Designing a minibinder against ribosomal protein bL21

An arginine reaches out from a strand near the start of bL21, a protein of the large ribosomal subunit, here from Chloroflexus aggregans. Around it lies a site built from strands and short loops, where polar side chains border a stretch of isoleucine, leucine and valine. A helical minibinder of 93 residues is modelled against this surface.

Target sequence: MYAIIRDRGMQYRVEPGQVLTIDLLKAEPGSQIELGEVLLVGNGEQVKIGSPLVEGAVVRAEVLGEKKGEKIVVFRYRNKTRYRRRTGHRQRYTQIRISEIVA

Starting binder: DRKKALKEMKKFFKSASKRLQKLAKKAKKKAKKDKDKDKDDKKKVKELEEEVADFQFISTELYEDFMENGKSEEAIKKMVNKFADYFKSILKR

Predicted structure:
């Protein structure tokens, strides 16, 4: 069983038990969240397509914590006008574990 | 033939995706020409672009599911018909 959800402009294919990295949420690790924009639910031979959302469907998940993305390292030189490698930036994300697809 | 039905599904998804992309481009171009009404037009264009992105993502994942999980020829044809209705609902904008 899987679902396709939309969260803040991004689409994800999710399954129960899956760990997913999404845009940062202000939520404590261990808390429960609901992802209510379910676009599709697939269950064996049966597929429910939303119009655009599947009515009554929700994906429940547990927040695992914050995750930082890949470090953007500014390399030396010359054909990159950026300067030293001391500059770093990492996008912040939230890791969640899908607990249940309710459809 | 299941293999033929999958090929037709892929062709439909690709064609519909291109048409929806074209529709979104036209809407964006029209909204730029009518700068006096840009707030409502920009919102409608953004919503259309989101629907197109949803369609493209869903069709890609669905094709993979049907290909990998041995869905029957009849299930494939039913899904193409459902997706044709979905595609038409977006076109009515």
């Amino acid at each position: 069983m899987y679902a396709i959800i939309r969260d803040r402009g991004m689409q994800y294919r999710v399954e129960p038990g899956q760990v997913l990295t999404i845009d940062l949420l202000k939520a404590e690790p261990g808390s429960q969240i609901e992802l209510g924009e379910v676009l599709l639910v697939g269950n064996g031979e049966q597929v429910k397509i939303g119009s655009p959302l599947v009515e009554g469907a929700v994906v429940r998940a547990e927040v695992l914590g914050e995750k930082k993305g890949e470090k953007i390292v500014v390399f030396r030189y010359r054909n990159k006008t950026r300067y030293r490698r001391r500059t770093g930036h990492r996008q912040r994300y939230t890791q969640i574990r899908i607990s249940e697809i309710v459809a | 033939d299941r293999k033929k039905a999958l090929k037709e599904m892929k062709k439909f998804f690709k064609s519909a995706s291109k048409r929806l992309q074209k529709l979104a481009k036209k809407a964006k171009k029209k909204a730029k020409k009518d700068k006096d009404k840009d707030k409502d037009d920009k919102k409608k264009v953004k919503e259309l672009e989101e629907e197109v992105a949803d369609f493209q993502f869903i069709s890609t994942e669905l094709y993979e599911d049907f290909m990998e999980n041995g869905k029957s020829e009849e299930a494939i044809k039913k899904m193409v018909n459902k997706f044709a209705d979905y595609f038409k609902s977006i076109l009515k904008r």

Every structure and every effect on binding described here is computed, and none has been measured.

The starting binder meets the site mainly through its second helix. Its D54 forms a salt bridge with that arginine, target R6, while its F57, I58 and E61 gather around target I4. From the third helix, binder M79, F83 and Y86 cover target I49. Each step makes substitutions in the working design, the best binder so far, and is compared with it.

Q: What happens with F57->N and E61->Y, both in the binder's second helix?

A: The pair comes out far behind in the prediction and is dropped. F57 originally lies against target I4, Q11 and Y12, and E61 forms a salt bridge with target R13. The variant cannot be placed reliably, so its contacts are unknown, and either substitution could be responsible.

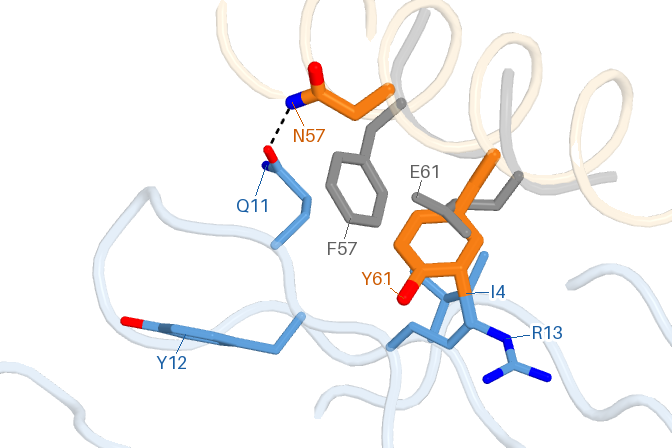
F57->N and E61->Y near target I4, Q11, Y12 and R13, with old side chains in gray, new ones in orange and target residues in blue. In every panel, a dashed line is a polar contact in that particular model; only those that persist from model to model count as bonds in the text.

Q: What about A53->L and E61->Q on the same helix?

A: Predicted binding is essentially unchanged, and the working design stays. Position 53 only grazes target Q11 with either side chain. Q61 gives up the salt bridge but still rests on target I4 and R13, and binder K82 gains a hydrogen bond to the backbone of target V47. The charge at 61 appears dispensable.

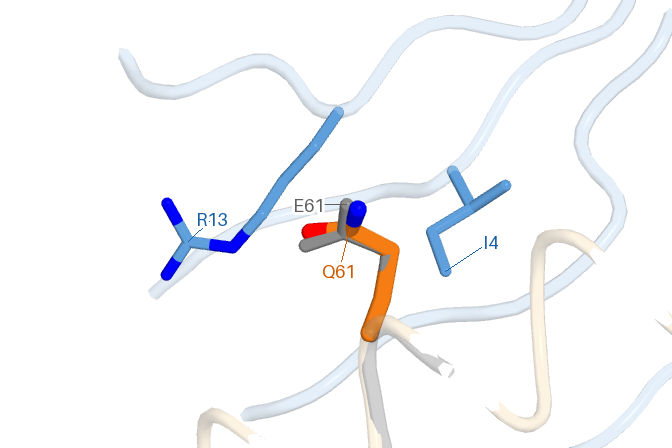
E61->Q beside target I4 and R13.

Q: How does F83->M, in the third helix, fare by itself?

A: It is predicted to improve binding and enters the working design. Both side chains touch target I49, and binder L62 loses its contact with target V47, so the contacts offer no clear explanation. Flexible methionine may fit against the branched isoleucine more easily than a rigid ring does.

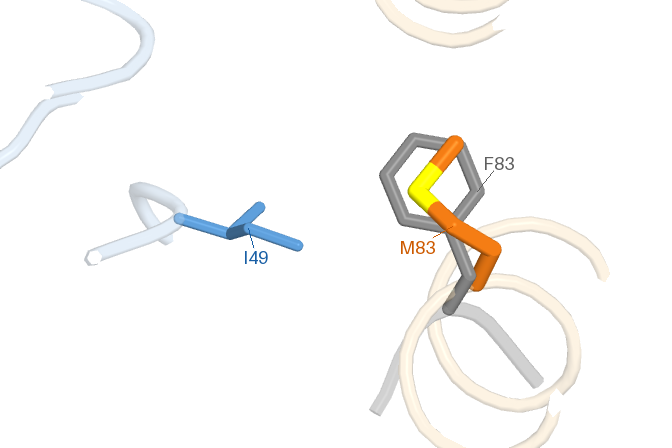
F83->M next to target I49.

Q: What do D54->L, F57->Y and I58->F do to the middle of the interface?

A: They bring a large predicted loss and are discarded. L54 cannot make the aspartate's salt bridge to target R6 or its hydrogen bond to target Q11. Y57 slips off target Y12 and R13. F58 extends its reach to target L40 and I49, but binder M79 loses both V47 and I49 of the target. Lost polar bonds and extra bulk may both contribute.

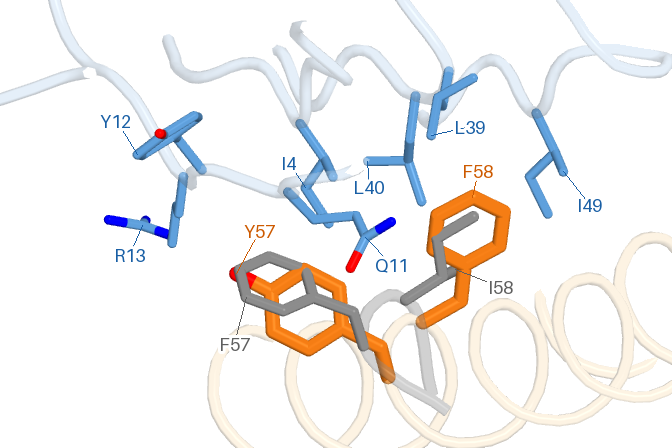
F57->Y and I58->F among target I4, Q11, Y12, R13, L39, L40 and I49.

Q: Suppose E61->W is combined with K82->W and Y86->V in the third helix?

A: This is expected to reduce affinity sharply, and none is kept. No trustworthy complex emerges. Tryptophans replace the salt-bridge partner of target R13 and a lysine at the edge of the site, while a small valine replaces the ring against target I49. As in the first step, an aromatic at 61 accompanies a large loss, but never alone.

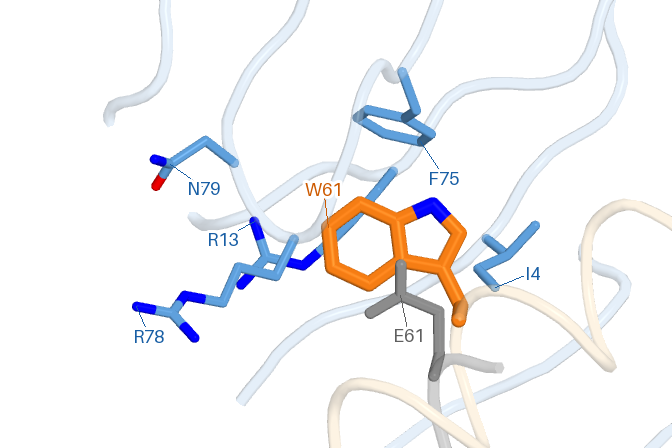
E61->W with target I4, R13, F75, R78 and N79.

Q: How do E50->L and D65->H in the second helix combine with M79->S?

A: The trio is predicted to diminish binding and is set aside. L50 reaches target G9, and H65 preserves the hydrogen bond to target Y2 while adding contact with target E45 and V47. S79, though, hardly reaches target V47 and I49, which methionine covers. Binder I58 also leaves target I4, and binder Y86 leaves target I49. Thinner hydrophobic cover is a plausible cause.

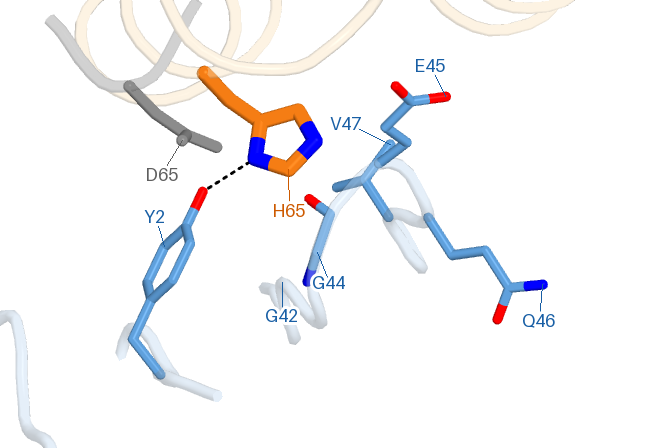
D65->H near target Y2, G44, E45 and V47.

Q: What comes of S17->L and K22->R in the first helix?

A: The prediction stays about level, so neither is adopted. These positions make no lasting contact with the target before or after, which fits the lack of effect.

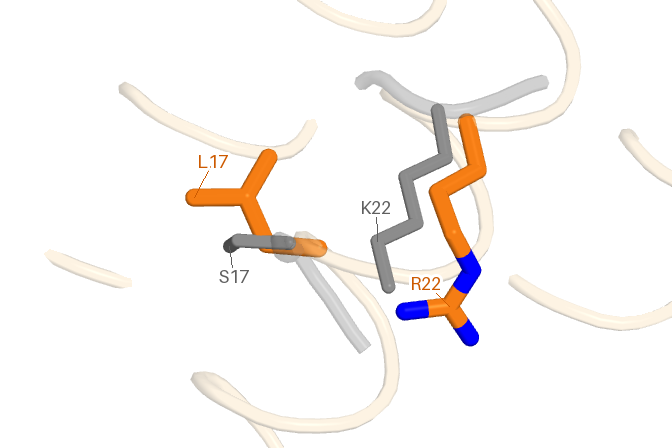
S17->L and K22->R, with no target residue near enough to draw.

Q: What if E61->Q is paired with its neighbor L62->W?

A: The variant falls far behind in the prediction and is dropped. Q61 again touches target I4 and R13. L62 sits against target L40 in the working design, whereas W62 only brushes target Y2 and V47, and binder I58, F66 and Y86 each lose a hydrophobic contact. Since Q61 is tolerated in the second step, suspicion falls on the tryptophan, which may be too bulky to settle here.

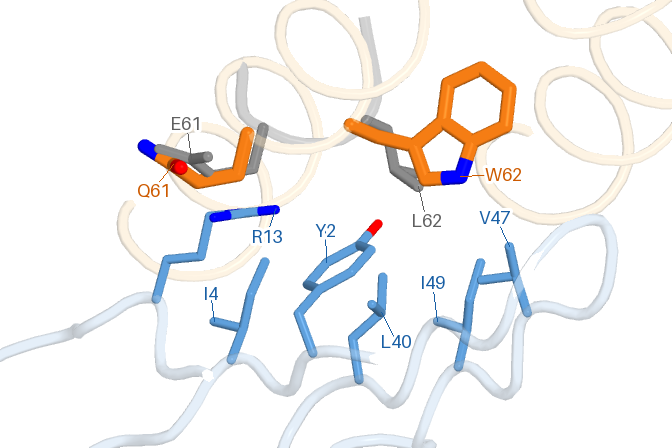
E61->Q and L62->W among target Y2, I4, R13, L40, V47 and I49.

Q: What does I58->Y do alone?

A: It is predicted to impair binding severely, so isoleucine stays. I58 nestles against target I4 and L39, and with tyrosine there the binder finds no dependable placement. A large ring with a hydroxyl probably suits this nonpolar spot poorly. Phenylalanine at 58 also belongs to a large loss, which points toward size.

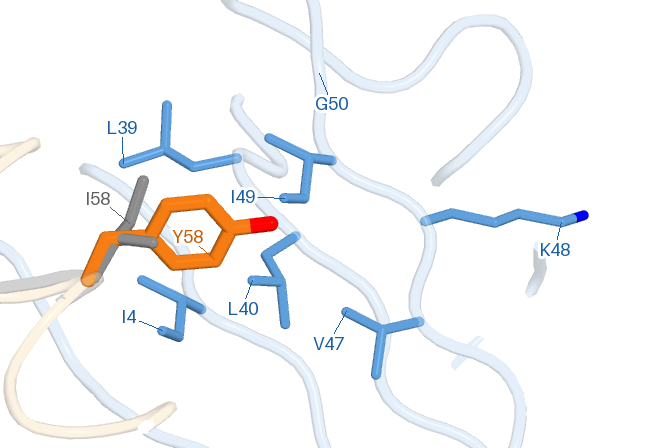
I58->Y, laid onto the earlier design's pose, near target I4, L39, L40, V47 and I49.

Q: What is the effect of E50->Q, E61->V and K82->L together?

A: The result is a predicted gain, and all three join the working design. Where E50 only skims the target, Q50 leans on target R6 and forms a hydrogen bond to the backbone of target G9. An amide can donate such a bond, which a carboxylate cannot. V61 gives up the salt bridge but adds target Y2 to its contacts with I4 and R13, and L82 stays only lightly in touch with target I49. The credit cannot be divided among them.

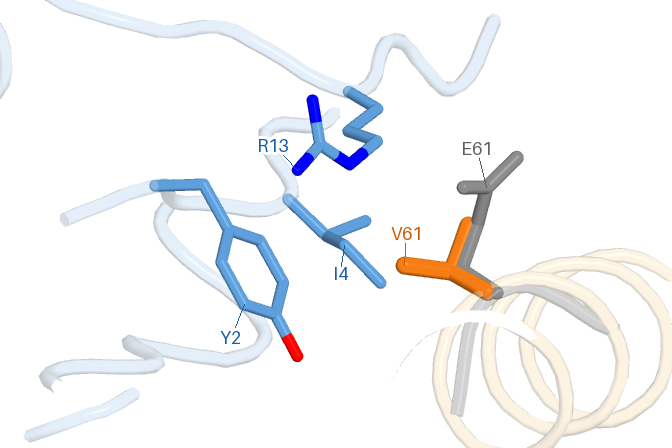
E61->V against target Y2, I4 and R13.

Q: How does the binder respond to D54->A, F57->L and M79->V?

A: A large predicted loss follows, and the working design stands. A54 loses the polar bonds to target R6 and Q11, L57 no longer reaches target R13, and V79 retreats from target V47 and I49. Binder Q50 also loses its hold on target R6 and G9. Binder E51 picks up a salt bridge to R6, apparently too little to make up for the smaller side chains.

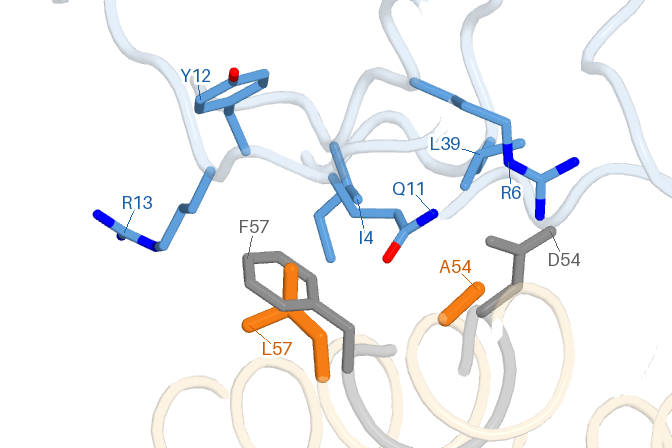
F57->L and D54->A by target I4, R6, Q11, Y12, R13 and L39.

Q: What does Q50->N, one methylene shorter, do?

A: It comes out behind in the prediction, so glutamine remains. N50 loses both the contact with target R6 and the hydrogen bond to target G9, and merely grazes target Q11. The amide is the same, so reach is the likely difference.

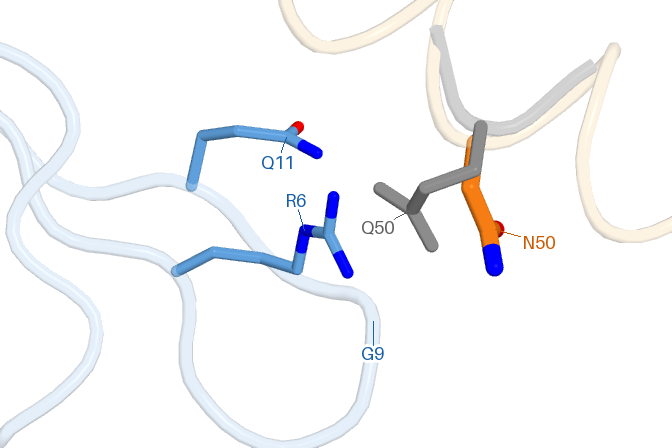
Q50->N near target R6, G9 and Q11.

Q: What about F57->N together with D65->F?

A: The pair is expected to reduce affinity greatly and is discarded. It removes the ring spanning target I4, Q11, Y12 and R13, along with the aspartate bonded to target Y2, and leaves the binding position uncertain. Both variants with N57 behave this way, which casts suspicion on it without isolating it.

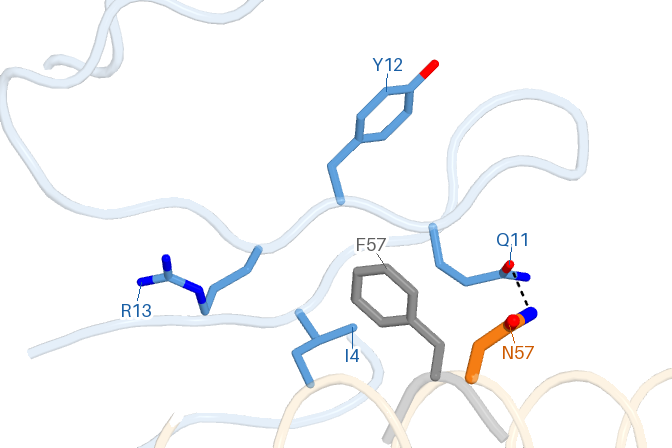
F57->N beside target I4, Q11, Y12 and R13.

Q: How does S17->L fare with K71->F, in the loop between the second and third helices?

A: This is predicted to boost binding, and both are carried forward. F71 trades lysine's hydrogen bond to the backbone of target G44 for a ring lying against target G44 and E45. Glycine leaves its backbone exposed, which can suit a flat side chain. Binder A75 now meets target E45, and binder L62 and L82 meet target V47, though binder F66 leaves V47 and D65 loses its hydrogen bond to target Y2. L17 remains away from the target and is part of an earlier neutral step, so F71 is the likelier contributor.

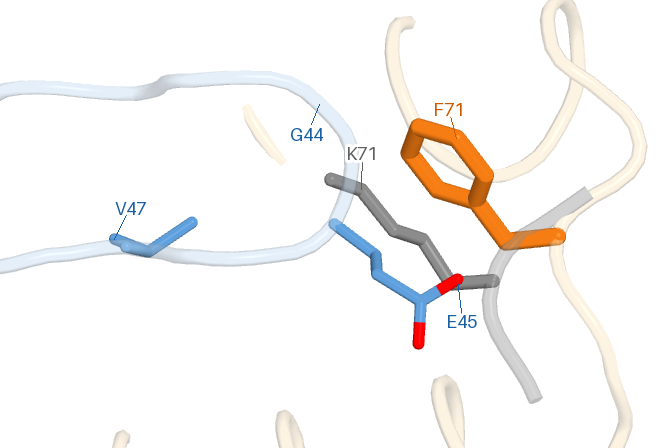
K71->F near target G44, E45 and V47.

Q: What does Q56->D in the second helix change?

A: Predicted binding hardly moves, and the substitution is not kept. Neither side chain engages the target, and binder F66 regaining target V47 makes no evident difference.

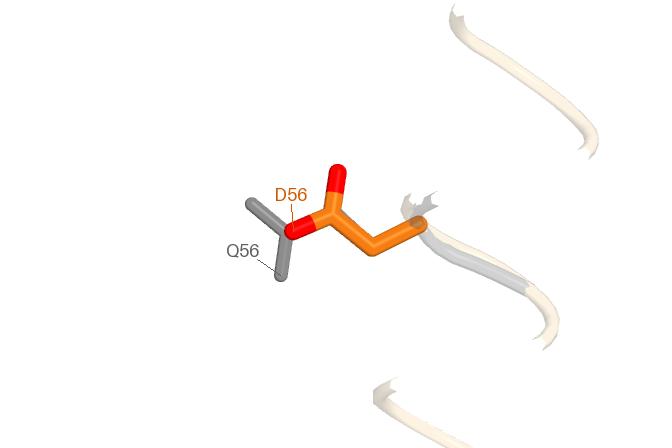
Q56->D, with no target residue within drawing range.

Q: And Q56->D together with M79->R?

A: The combination is predicted to impair binding and is dropped. M79 rests on target V47, whereas R79 makes only glancing contact with target Y2, G44, E45 and V47. Because D56 alone is neutral, arginine is the probable cause, placing a charge where a nonpolar side chain meets valine.

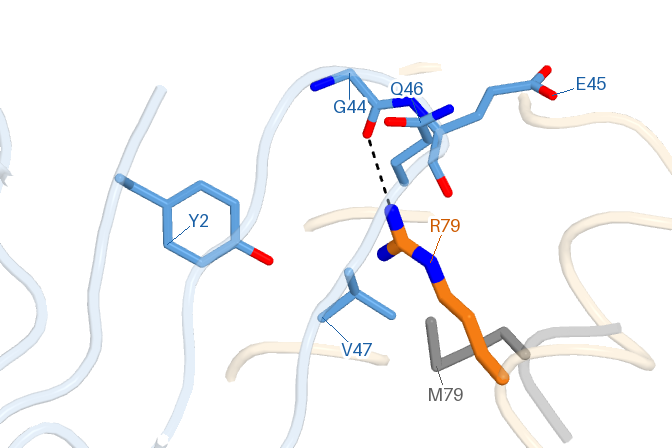
M79->R near target Y2, G44, E45 and V47.

Q: What happens when M79->R comes with V45->A in the binder's second helix?

A: This is a predicted loss, and the working design is unchanged. Binder position 45 stays clear of the target. R79 forms a hydrogen bond to the backbone of target G44 but gives up target V47, and the new bond does not seem to compensate.

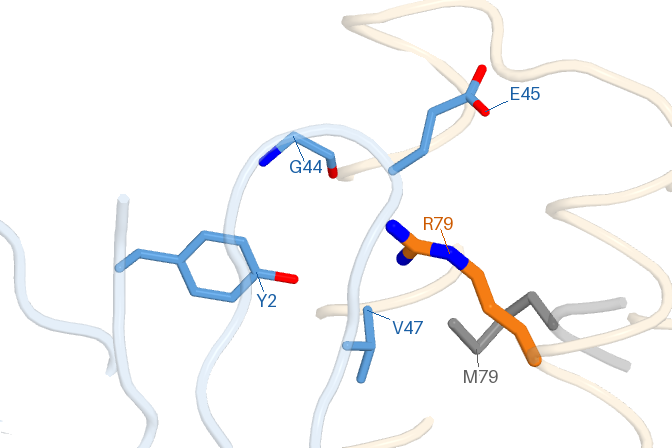
M79->R with target Y2, G44, E45 and V47 around it.

Q: What follows from A31->V in the first helix, F57->A and F71->K?

A: The variant lands behind in the prediction and is not retained. Position 31 is off the interface. A57 keeps only target Q11 from the ring's broad footprint. K71 restores the hydrogen bond to target G44 but loses the ring's contact with that loop, and binder A75 and L82 lose their target contacts too. Removing either phenylalanine could account for the result.

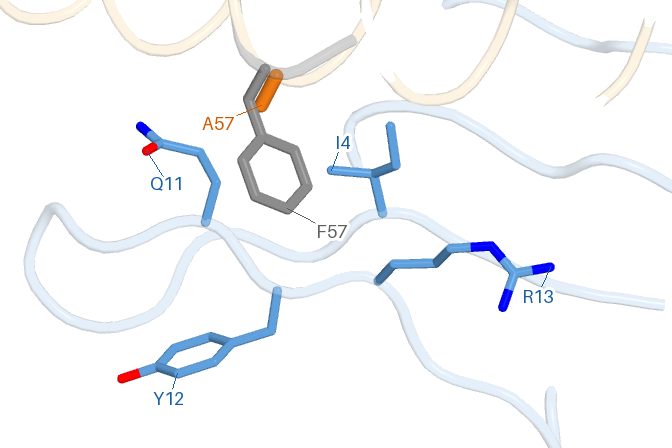
F57->A near target I4, Q11, Y12 and R13.

Q: How do K28->E in the first helix, M67->K in the second and M79->R fare?

A: They are predicted to diminish binding and are left out. Positions 28 and 67 do not engage the target. This time R79 bonds to the backbone of target G44 and E45 and keeps touching target V47, although binder L82 loses that valine. Arginine at 79 thus trails whether or not it finds hydrogen bonds, suggesting that its charge is costly beside this hydrophobic patch.

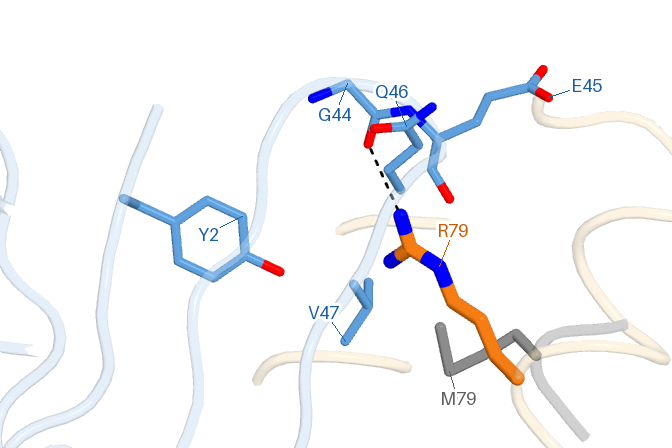
M79->R alongside target Y2, G44, E45 and V47.

The best design overall carries S17->L, E50->Q, E61->V, K71->F, K82->L and F83->M. It comes out far ahead of the starting binder in the prediction, with a confidently modelled interface.

Final binder: DRKKALKEMKKFFKSALKRLQKLAKKAKKKAKKDKDKDKDDKKKVKELEQEVADFQFISTVLYEDFMENGFSEEAIKKMVNLMADYFKSILKR

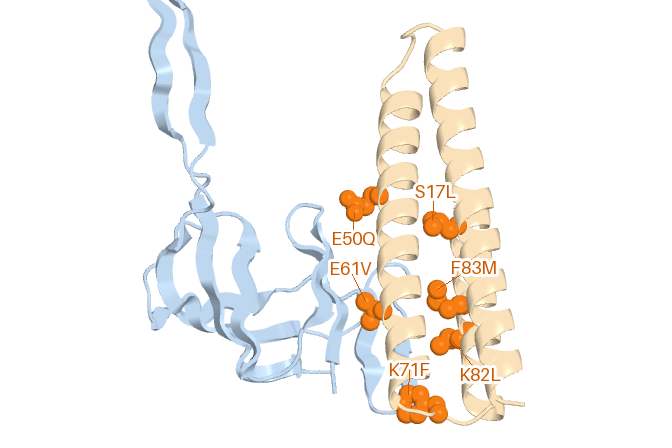
The final complex, with the target in pale blue, the binder in pale orange and side chains that differ from the start as orange spheres.

Against this target, the predictions favor a hydrophobic center with precise polar contacts at one end. There, binder Q50 has the length to reach the backbone of target G9, and D54 pairs with target R6 and Q11. In the center, they favor F57 spread across target I4, Q11, Y12 and R13, with aliphatic I58, V61 and L62 covering target I4, L39, L40 and V47. A salt bridge to target R13 appears optional.

Around target V47 and I49, the favored binder has nonpolar M79, L82 and M83, with Y86 beside them. Its F71 lies against the target loop at G44 and E45. The predictions argue against tyrosine at 58, asparagine at 50 and arginine at 79. On the evidence of combined substitutions, they also discourage large rings at 61 or 62, shrinking 57 or 79, and giving up the aspartate at 54.